The target is a NUDIX hydrolase from an unclassified member of the Halobacteriales.

Target sequence: MDHDTTTTWSVQGDAVVDGNTSASPQNESLVIRQGAKALVRDDDEVLLVTERRDDGSTFCTLPGGGVEAGESRQECLQREYREELNCRVDVGPPVGTCLYHHQTLPNTATVYTVFEATPAGRPRPNPRENVVACHWQDPNAPPAETLEPFQRVLANISE

Starting minibinder sequence: SSEENELTEEEAAELLEALVKMGTDDEPKVINVTFEQLVSLIKFVATSDDFDEETRKENFEFLRALINVIRNEDVKKELLELIAEAEQ

In silico complex, binder last:
């Protein structure tokens, strides 16, 4: 909970010393990664998970995560779903994409592909992965704490 | 130019295509995009004869989404203004 005490840049001859002004505009780089999320349907509802952050706050999102080295997006989703919900999943076709802007990482975003997915059994949230609940939700009215890019994805696919 | 990150027109086209396809391309990848490469992409989208008006608008909207990831507000604002000028 530290205040962001942004060090203002200071002038020292021809050099900038200290603070977040040490990088010139020419040195700012974006890192764009891939990820996968599962759209699991039951009639008119979709499965959401509630995750807990380190500060104890929670948010809602689709099951899934970031692609690791050496795996496809489908393999990523199978791994993440098993980790988060203790259940295997069959990965179907992609149904949407979104760009997720990571607020806690410098200049980093993930392009998530959302796949239709069919679980092999009942999902069981895994608290060791910070998944504290899962629940069926109307995609047109997700909980307010649902991450904003996924609110948009859900609205688009529920048409 | 002493900056090694300035892109030729062909390189800009390839980078834009790679970025646009990240959500649909099967090959896993991580793409790093520098400030100079973002400037090159803006210029490419603005001037390429390959885009109709709707596609150009869509490409600029995509570049805005990428630029909004940048944490440095001065850099973000500079790049967004460059897009706005290029659209005029």
């Amino acid at each position: 909970m530290d205040h962001d005490t942004t060090t203002t840049w200071s002038v020292q001859g021809d050099a900038v010393v200290d603070g977040n002004t040490s990088a010139s505009p020419q040195n700012e780089s974006l890192v764009i990664r891939q990820g996968a999320k599962a759209l699991v349907r039951d009639d008119d509802e979709v499965l959401l998970v509630t995750e807990r952050r380190d500060d104890g706050s929670t948010f809602c999102t689709l099951p899934g995560g970031g692609v690791e080295a050496g795996e496809s997006r489908q393999e990523c989703l199978q791994r993440e779903y098993r980790e988060e919900l203790n259940c295997r999943v069959d990965v179907g076709p992609p149904v949407g994409t979104c760009l997720y802007h990571h607020q806690t990482l410098p200049n980093t975003a993930t392009v998530y592909t959302v796949f239709e997915a069919t679980p092999a059994g009942r999902p069981r949230p895994n608290p060791r992965e910070n998944v504290v609940a899962c629940h069926w939700q109307d995609p047109n009215a997700p909980p307010a704490e649902t991450l904003e890019p996924f609110q948009r994805v859900l609205a688009n696919i529920s048409e | 130019s002493s900056e090694e990150n300035e892109l030729t027109e062909e390189e800009a086209a390839e980078l834009l295509e790679a970025l646009v396809k990240m959500g649909t391309d099967d090959e896993p990848k991580v793409i790093n995009v520098t400030f100079e490469q973002l400037v090159s992409l803006i210029k490419f989208v603005a001037t390429s004869d390959d885009f109709d008006e709707e596609t150009r608008k869509e490409n600029f909207e995509f570049l805005r989404a990428l630029i909004n990831v940048i944490r440095n507000e001065d850099v973000k604002k500079e790049l967004l203004e460059l897009i706005a000028e290029a659209e005029q």

All structures and binding effects described here are computed predictions rather than measurements.

The first variant carries binder mutations M22->Y, G23->Y and P28->V, and is predicted to perform far worse against the target than the starting design. In helix 1, M22 lies against target I32, R33, Q34 and V111, whereas Y22 meets target R73, P94 and T113. Loop residue V28 gains packing, but the binder shifts and its residues 24 to 26 lose their bonds to target R73. The adjacent tyrosines may be too bulky, though neither is tested alone. The starting design remains the running best.

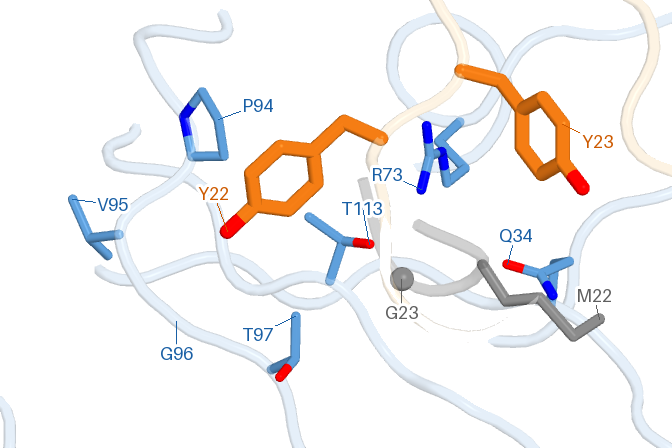
M22->Y and G23->Y near target R73, P94 and T113, with the old binder overlaid on the new pose; old side chains are gray, new ones orange and target residues blue. Only one of the repeated predictions is pictured each time, with dashes for its possible hydrogen bonds; some don't hold up in repeat predictions, and the text doesn't count them.

For K29->P, the predicted outcome is a loss of target engagement. The backbone of this loop position still hydrogen-bonds to target Q34, and proline adds packing against target V67, E68 and A69. However, the pose moves, and helix 1 gives up hydrogen bonds to target Q34, R73 and T113. A local gain can evidently carry a cost elsewhere.

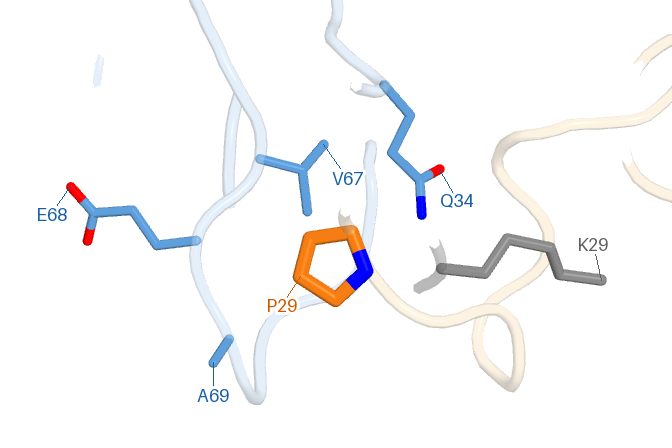
K29->P beside target Q34, V67, E68 and A69.

The modelled consequence of D26->F is greatly weakened binding. The loop aspartate forms a salt bridge with target R73, which phenylalanine cannot do. F26 instead bonds through its backbone to target Q34, and neighboring contacts rearrange. This single mutation suggests that the negative charge facing the arginine matters.

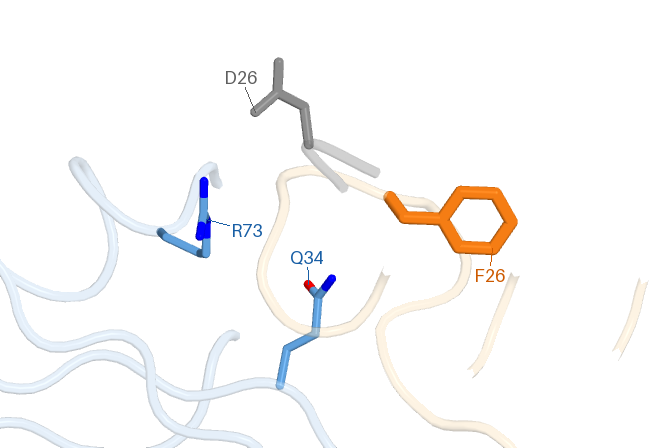
D26->F with target Q34 and R73.

Carrying G23->P, V33->L and A65->V, the binder is expected to bind much less readily. L33 in the strand and V65 in helix 3 gain packing against target L30 and L99, respectively. In helix 1, however, P23 rests against target R73 without the backbone hydrogen bonds that glycine makes to target R73 and T113, and binder M22 leaves target I32 and V111. Proline plausibly distorts the helix end, although the other mutations may contribute.

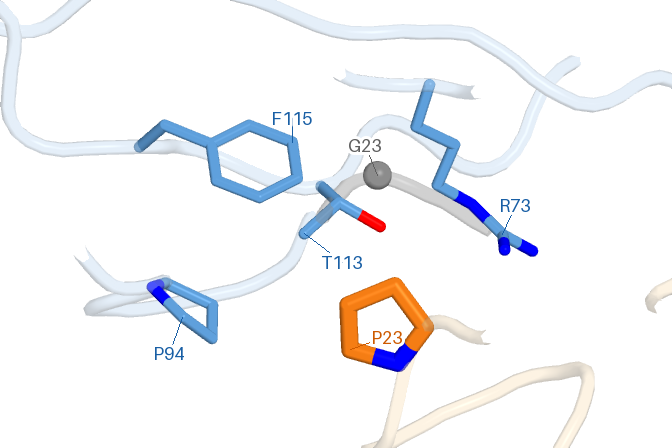
G23->P near target R73, P94 and T113, with the old binder overlaid on the new pose.

With D25->E, predicted affinity rises. This loop residue keeps its charge and its backbone hydrogen bond to target R73, and its backbone now also reaches target Q34. As the pose adjusts, binder D26 adds packing against target S72 and a hydrogen bond to the backbone of target R73. Binder K29 now pairs backbone to backbone with target Q34, while binder E27 lets go of that residue. The benefit seems to come from a better seated loop, and this variant becomes the running best.

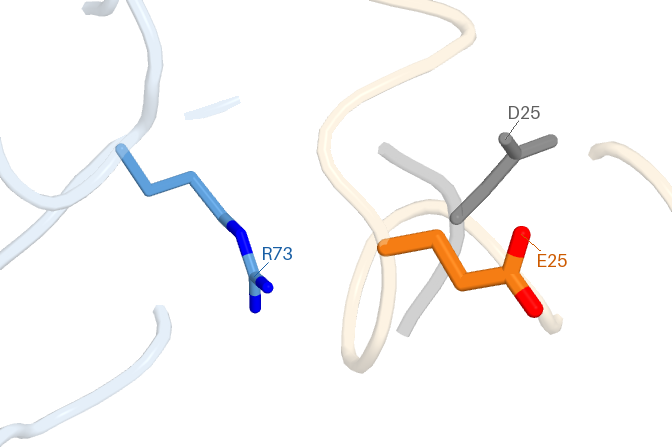
D25->E beside target R73.

Relative to the new running best, L19->F, D26->R and I70->V seem to strongly disfavor complex formation in the model. F19 in helix 1 still touches target I32, but the shorter V70 in a loop hardly reaches target L30. R26 loses the aspartate's whole hold on target S72 and R73. Placing a positive charge near that arginine is a likely cause, though it is not isolated here.

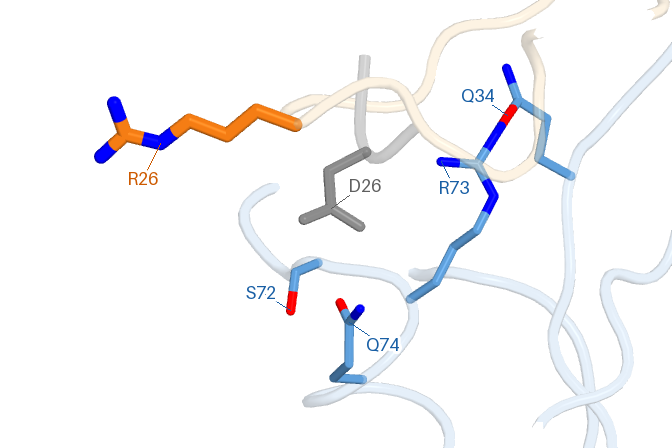
D26->R near target Q34, S72, R73 and Q74.

The R71->E variant is predicted to perform on par with the running best. In this loop, the arginine side chain hydrogen-bonds to the backbone of target Q103 and L105. Glutamate drops those bonds but retains packing against target P106 and a backbone hydrogen bond to target N107. The arginine's own bonds therefore appear dispensable, but the mutation is not kept.

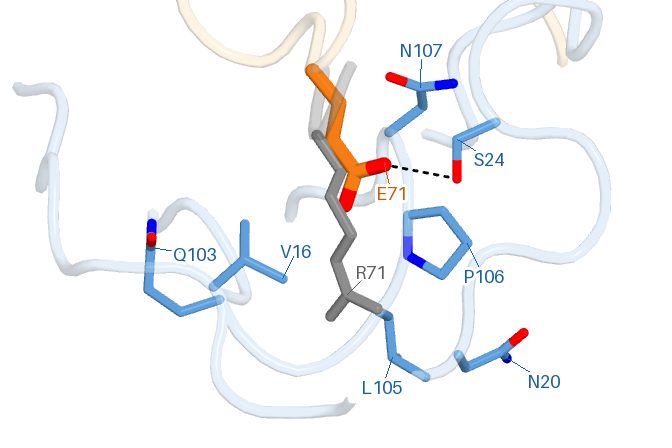
R71->E with target Q103, L105, P106 and N107.

The computed outcome of I31->N is a large loss of engagement. Either residue pairs its backbone with target I32, so strand pairing does not explain the result. Elsewhere, binder L19 loses target I32, and binder M22 loses packing against target R33 and Q34. The hydrophobic isoleucine may support helix 1 in a way that polar asparagine cannot.

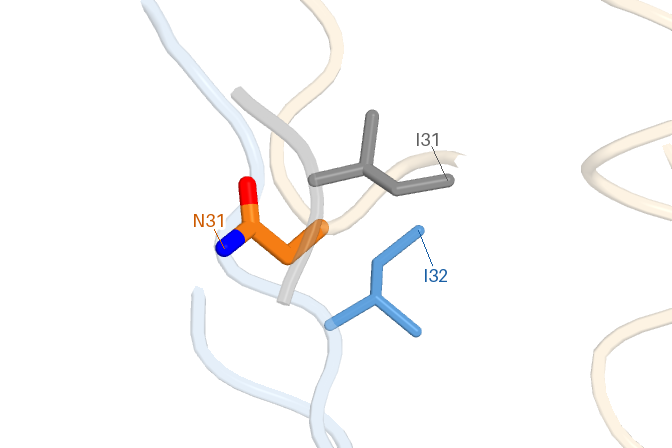
I31->N beside target I32.

Together, T24->I, D26->L and K29->R bring sharply weakened predicted binding. At the end of helix 1, I24 preserves the backbone bond to target R73, and in the loop R29 stays paired with target Q34. L26, however, forfeits the salt bridge and hydrogen bond to target R73, bonding through its backbone to target Q34 instead. This fits the earlier replacements of D26, without proving it the sole cause.

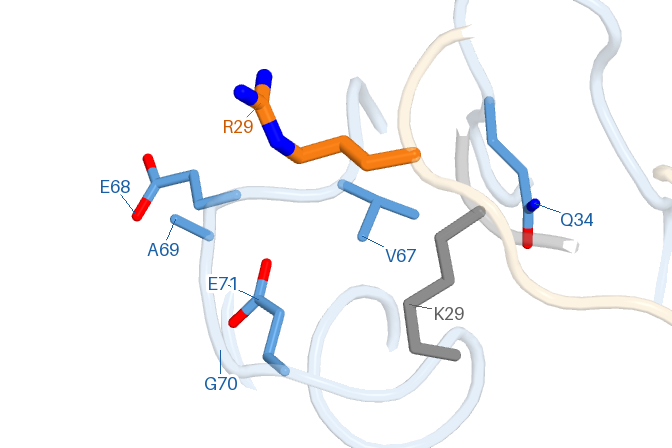
K29->R near target Q34, V67, E68 and E71.

Given L19->A, K29->R and T34->N, the binder is expected to bind less readily. Alanine lacks the reach that lets L19 touch target I32. R29 trades a hydrogen bond to the backbone of target E71 for packing against target E68 and A69. Binder strand position 34 only grazes the target either way, but its neighbor F35 slips from target E28 and S29 toward Q26. These contacts alone do not single out a cause.

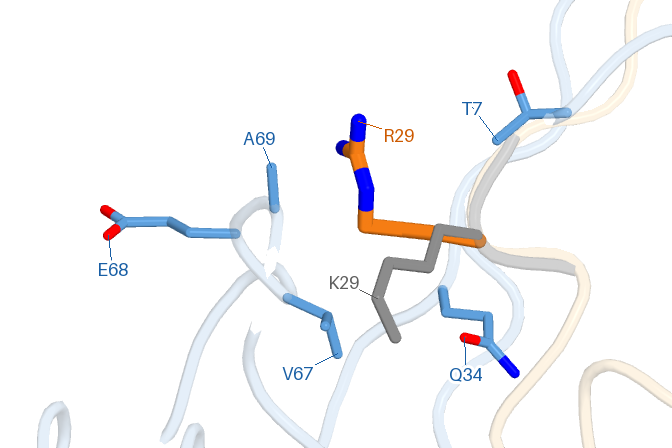
K29->R near target Q34, V67, E68 and A69, with the old binder overlaid on the new pose.

With E4->N, K29->H and F62->L, predicted affinity stays about where it was. Binder position 4 has no lasting target contact before or after. H29 keeps the backbone pairing with target Q34 and the packing against target V67, while L62 in helix 3 meets target W9 as phenylalanine does. Retaining these contacts may be why the changes are tolerated. None is carried forward.

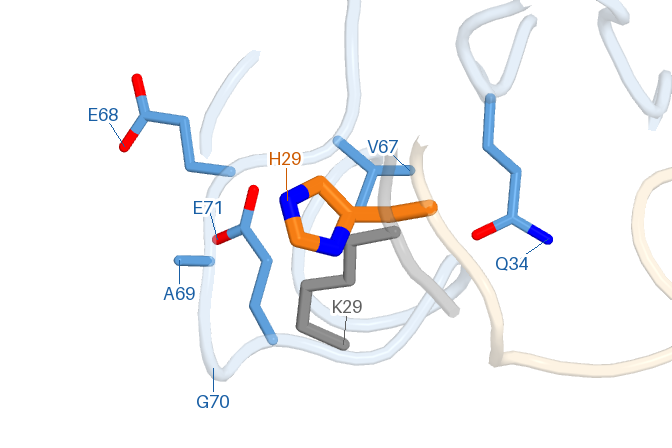
K29->H with target Q34, V67, A69 and E71.

On its own, K29->R seems to leave modelled complex formation unaffected. Arginine preserves the charge and the contacts with target Q34 and V67, again exchanging the bond to target E71 for packing against target E68 and A69. This suggests that the earlier losses in variants containing K29->R come from the accompanying mutations. The running best keeps its lysine.

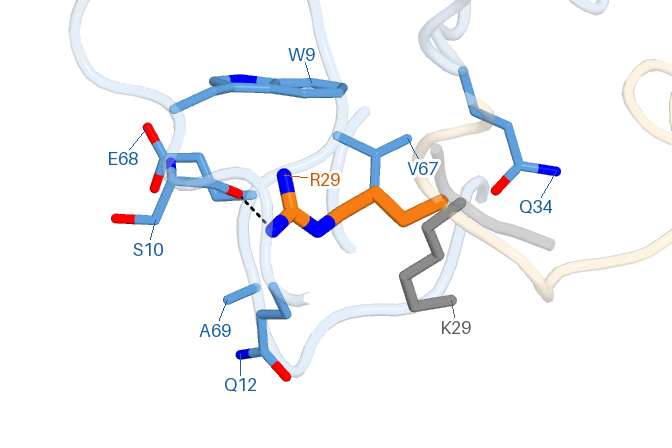
K29->R beside target Q34, V67, E68 and A69, with the old binder overlaid on the new pose.

The variant with L19->R, I31->Y and R71->M is predicted to perform far worse than the running best. R19 loses leucine's packing against target I32, and although Y31 maintains strand pairing, binder M22 moves off target I32 and R33. M71 retains the same contacts with target P106 and N107 as the tolerated glutamate. Suspicion thus falls on the new charge at binder position 19, the larger ring at 31, or both.

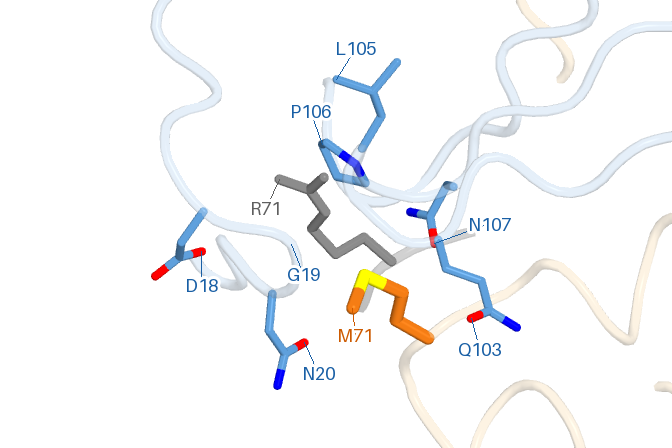
R71->M with target Q103, L105, P106 and N107.

For K29->I, T34->P and L38->Y, the predicted outcome is a large loss of engagement. No reliable pose emerges, so the new contacts are unknown. In the running best, K29 pairs with target Q34, T34 sits in the binder's strand, and L38 in helix 2 rests on target L30. Proline could disturb the strand and tyrosine could crowd the interface, but both ideas are conjecture.

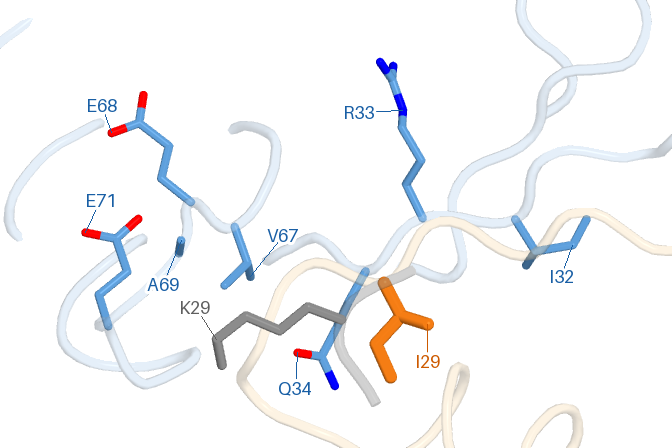
K29->I near target Q34, V67 and E71, with the variant overlaid on the earlier design's pose.

The computed consequence of N72->S is preserved binding. Neither asparagine nor serine makes a persistent target contact from this binder loop, although the pose moves. Exchanging small polar residues here appears to matter little, and the running best is unchanged.

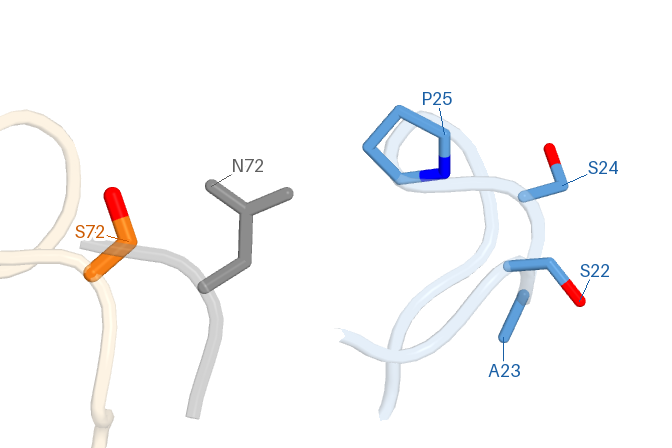
N72->S near target S22, A23, S24 and P25.

Bearing N32->I, the binder is expected to bind about as before. This strand residue only brushes target L30 and V31, and isoleucine adds a light touch on target S29. Binder N72 gains contact with target E28 as binder F35 loses it, and binder L19 leaves target I32. The rearrangement brings no evident net benefit, and the variant is not adopted.

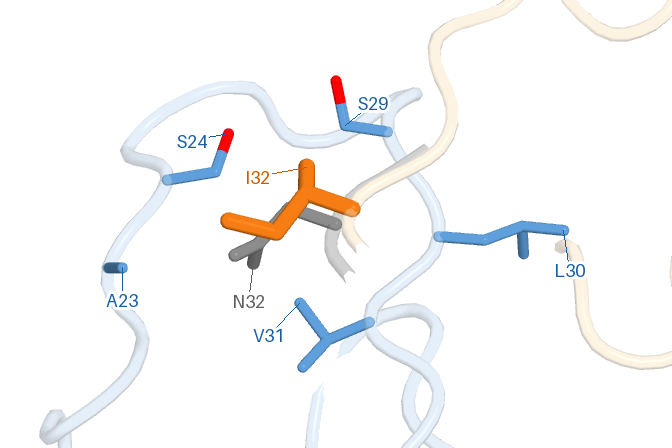
N32->I beside target S29, L30 and V31.

With E9->D, G23->I and N32->I, predicted affinity rises, making this the running best. Where glycine has no side chain to offer, I23 reaches from helix 1 to target W9, T97 and V111, taking over the V111 contact from binder M22. Its backbone keeps the hydrogen bond to target T113 and regains the bond to target R73. Binder position 9 still makes no lasting contact, and N32->I alone is neutral. The new hydrophobic packing is therefore a plausible explanation, but G23->I is not tested alone, so the gain belongs to the combination.

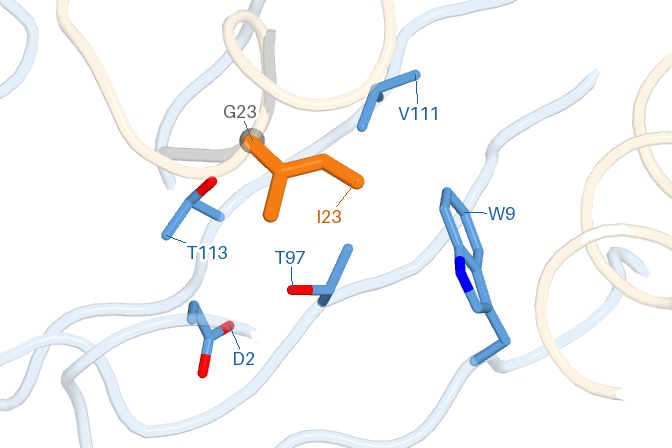
G23->I with target W9, T97, V111 and T113.

The best design overall carries E9->D, G23->I, D25->E and N32->I, and is predicted to bind better than the start, with a confidently modelled interface.

Final sequence: SSEENELTDEEAAELLEALVKMITEDEPKVIIVTFEQLVSLIKFVATSDDFDEETRKENFEFLRALINVIRNEDVKKELLELIAEAEQ

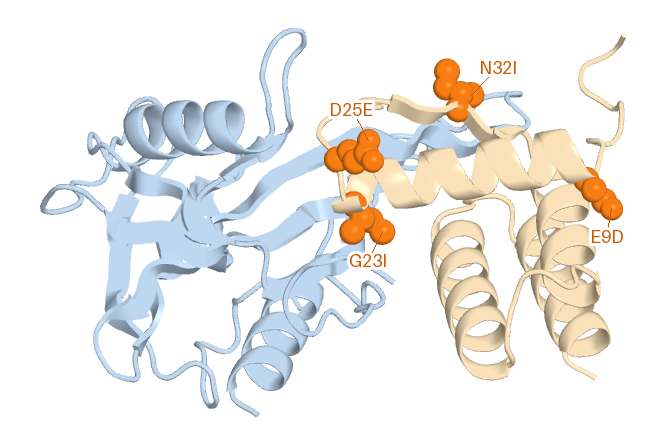
The final complex, with the target pale blue, the binder pale orange and side chains that differ from the start as orange spheres.

The predictions favor a binder that seats the end of helix 1 and the following loop against target Q34 and R73. Binder residues 22 to 25 supply backbone hydrogen bonds, with glutamate preferred over aspartate at 25, while D26 supplies the salt bridge. The best design also has methionine at 22 and isoleucine at 23 lying against the target's strands.

Alongside this, binder I31 and V33 pair their backbones with target I32 and L30, and position 31 favors isoleucine over polar asparagine. Hydrophobic binder residues L38, V69 and I70 gather around target L30, while L66 covers target I32 and L99 and F62 meets target W9. There is more freedom at binder positions 32, 71 and 72, and position 29 accepts lysine, arginine or, in combination, histidine.

The predictions argue against aromatic, aliphatic or positive replacements for binder D26, asparagine at 31 and proline at 29. On the weaker evidence of combined mutations, they also discourage tyrosine at 22, 23, 31 or 38, proline at 23 or 34, and alanine or arginine at 19. Added packing appears to help when it leaves the polar network around target R73 intact.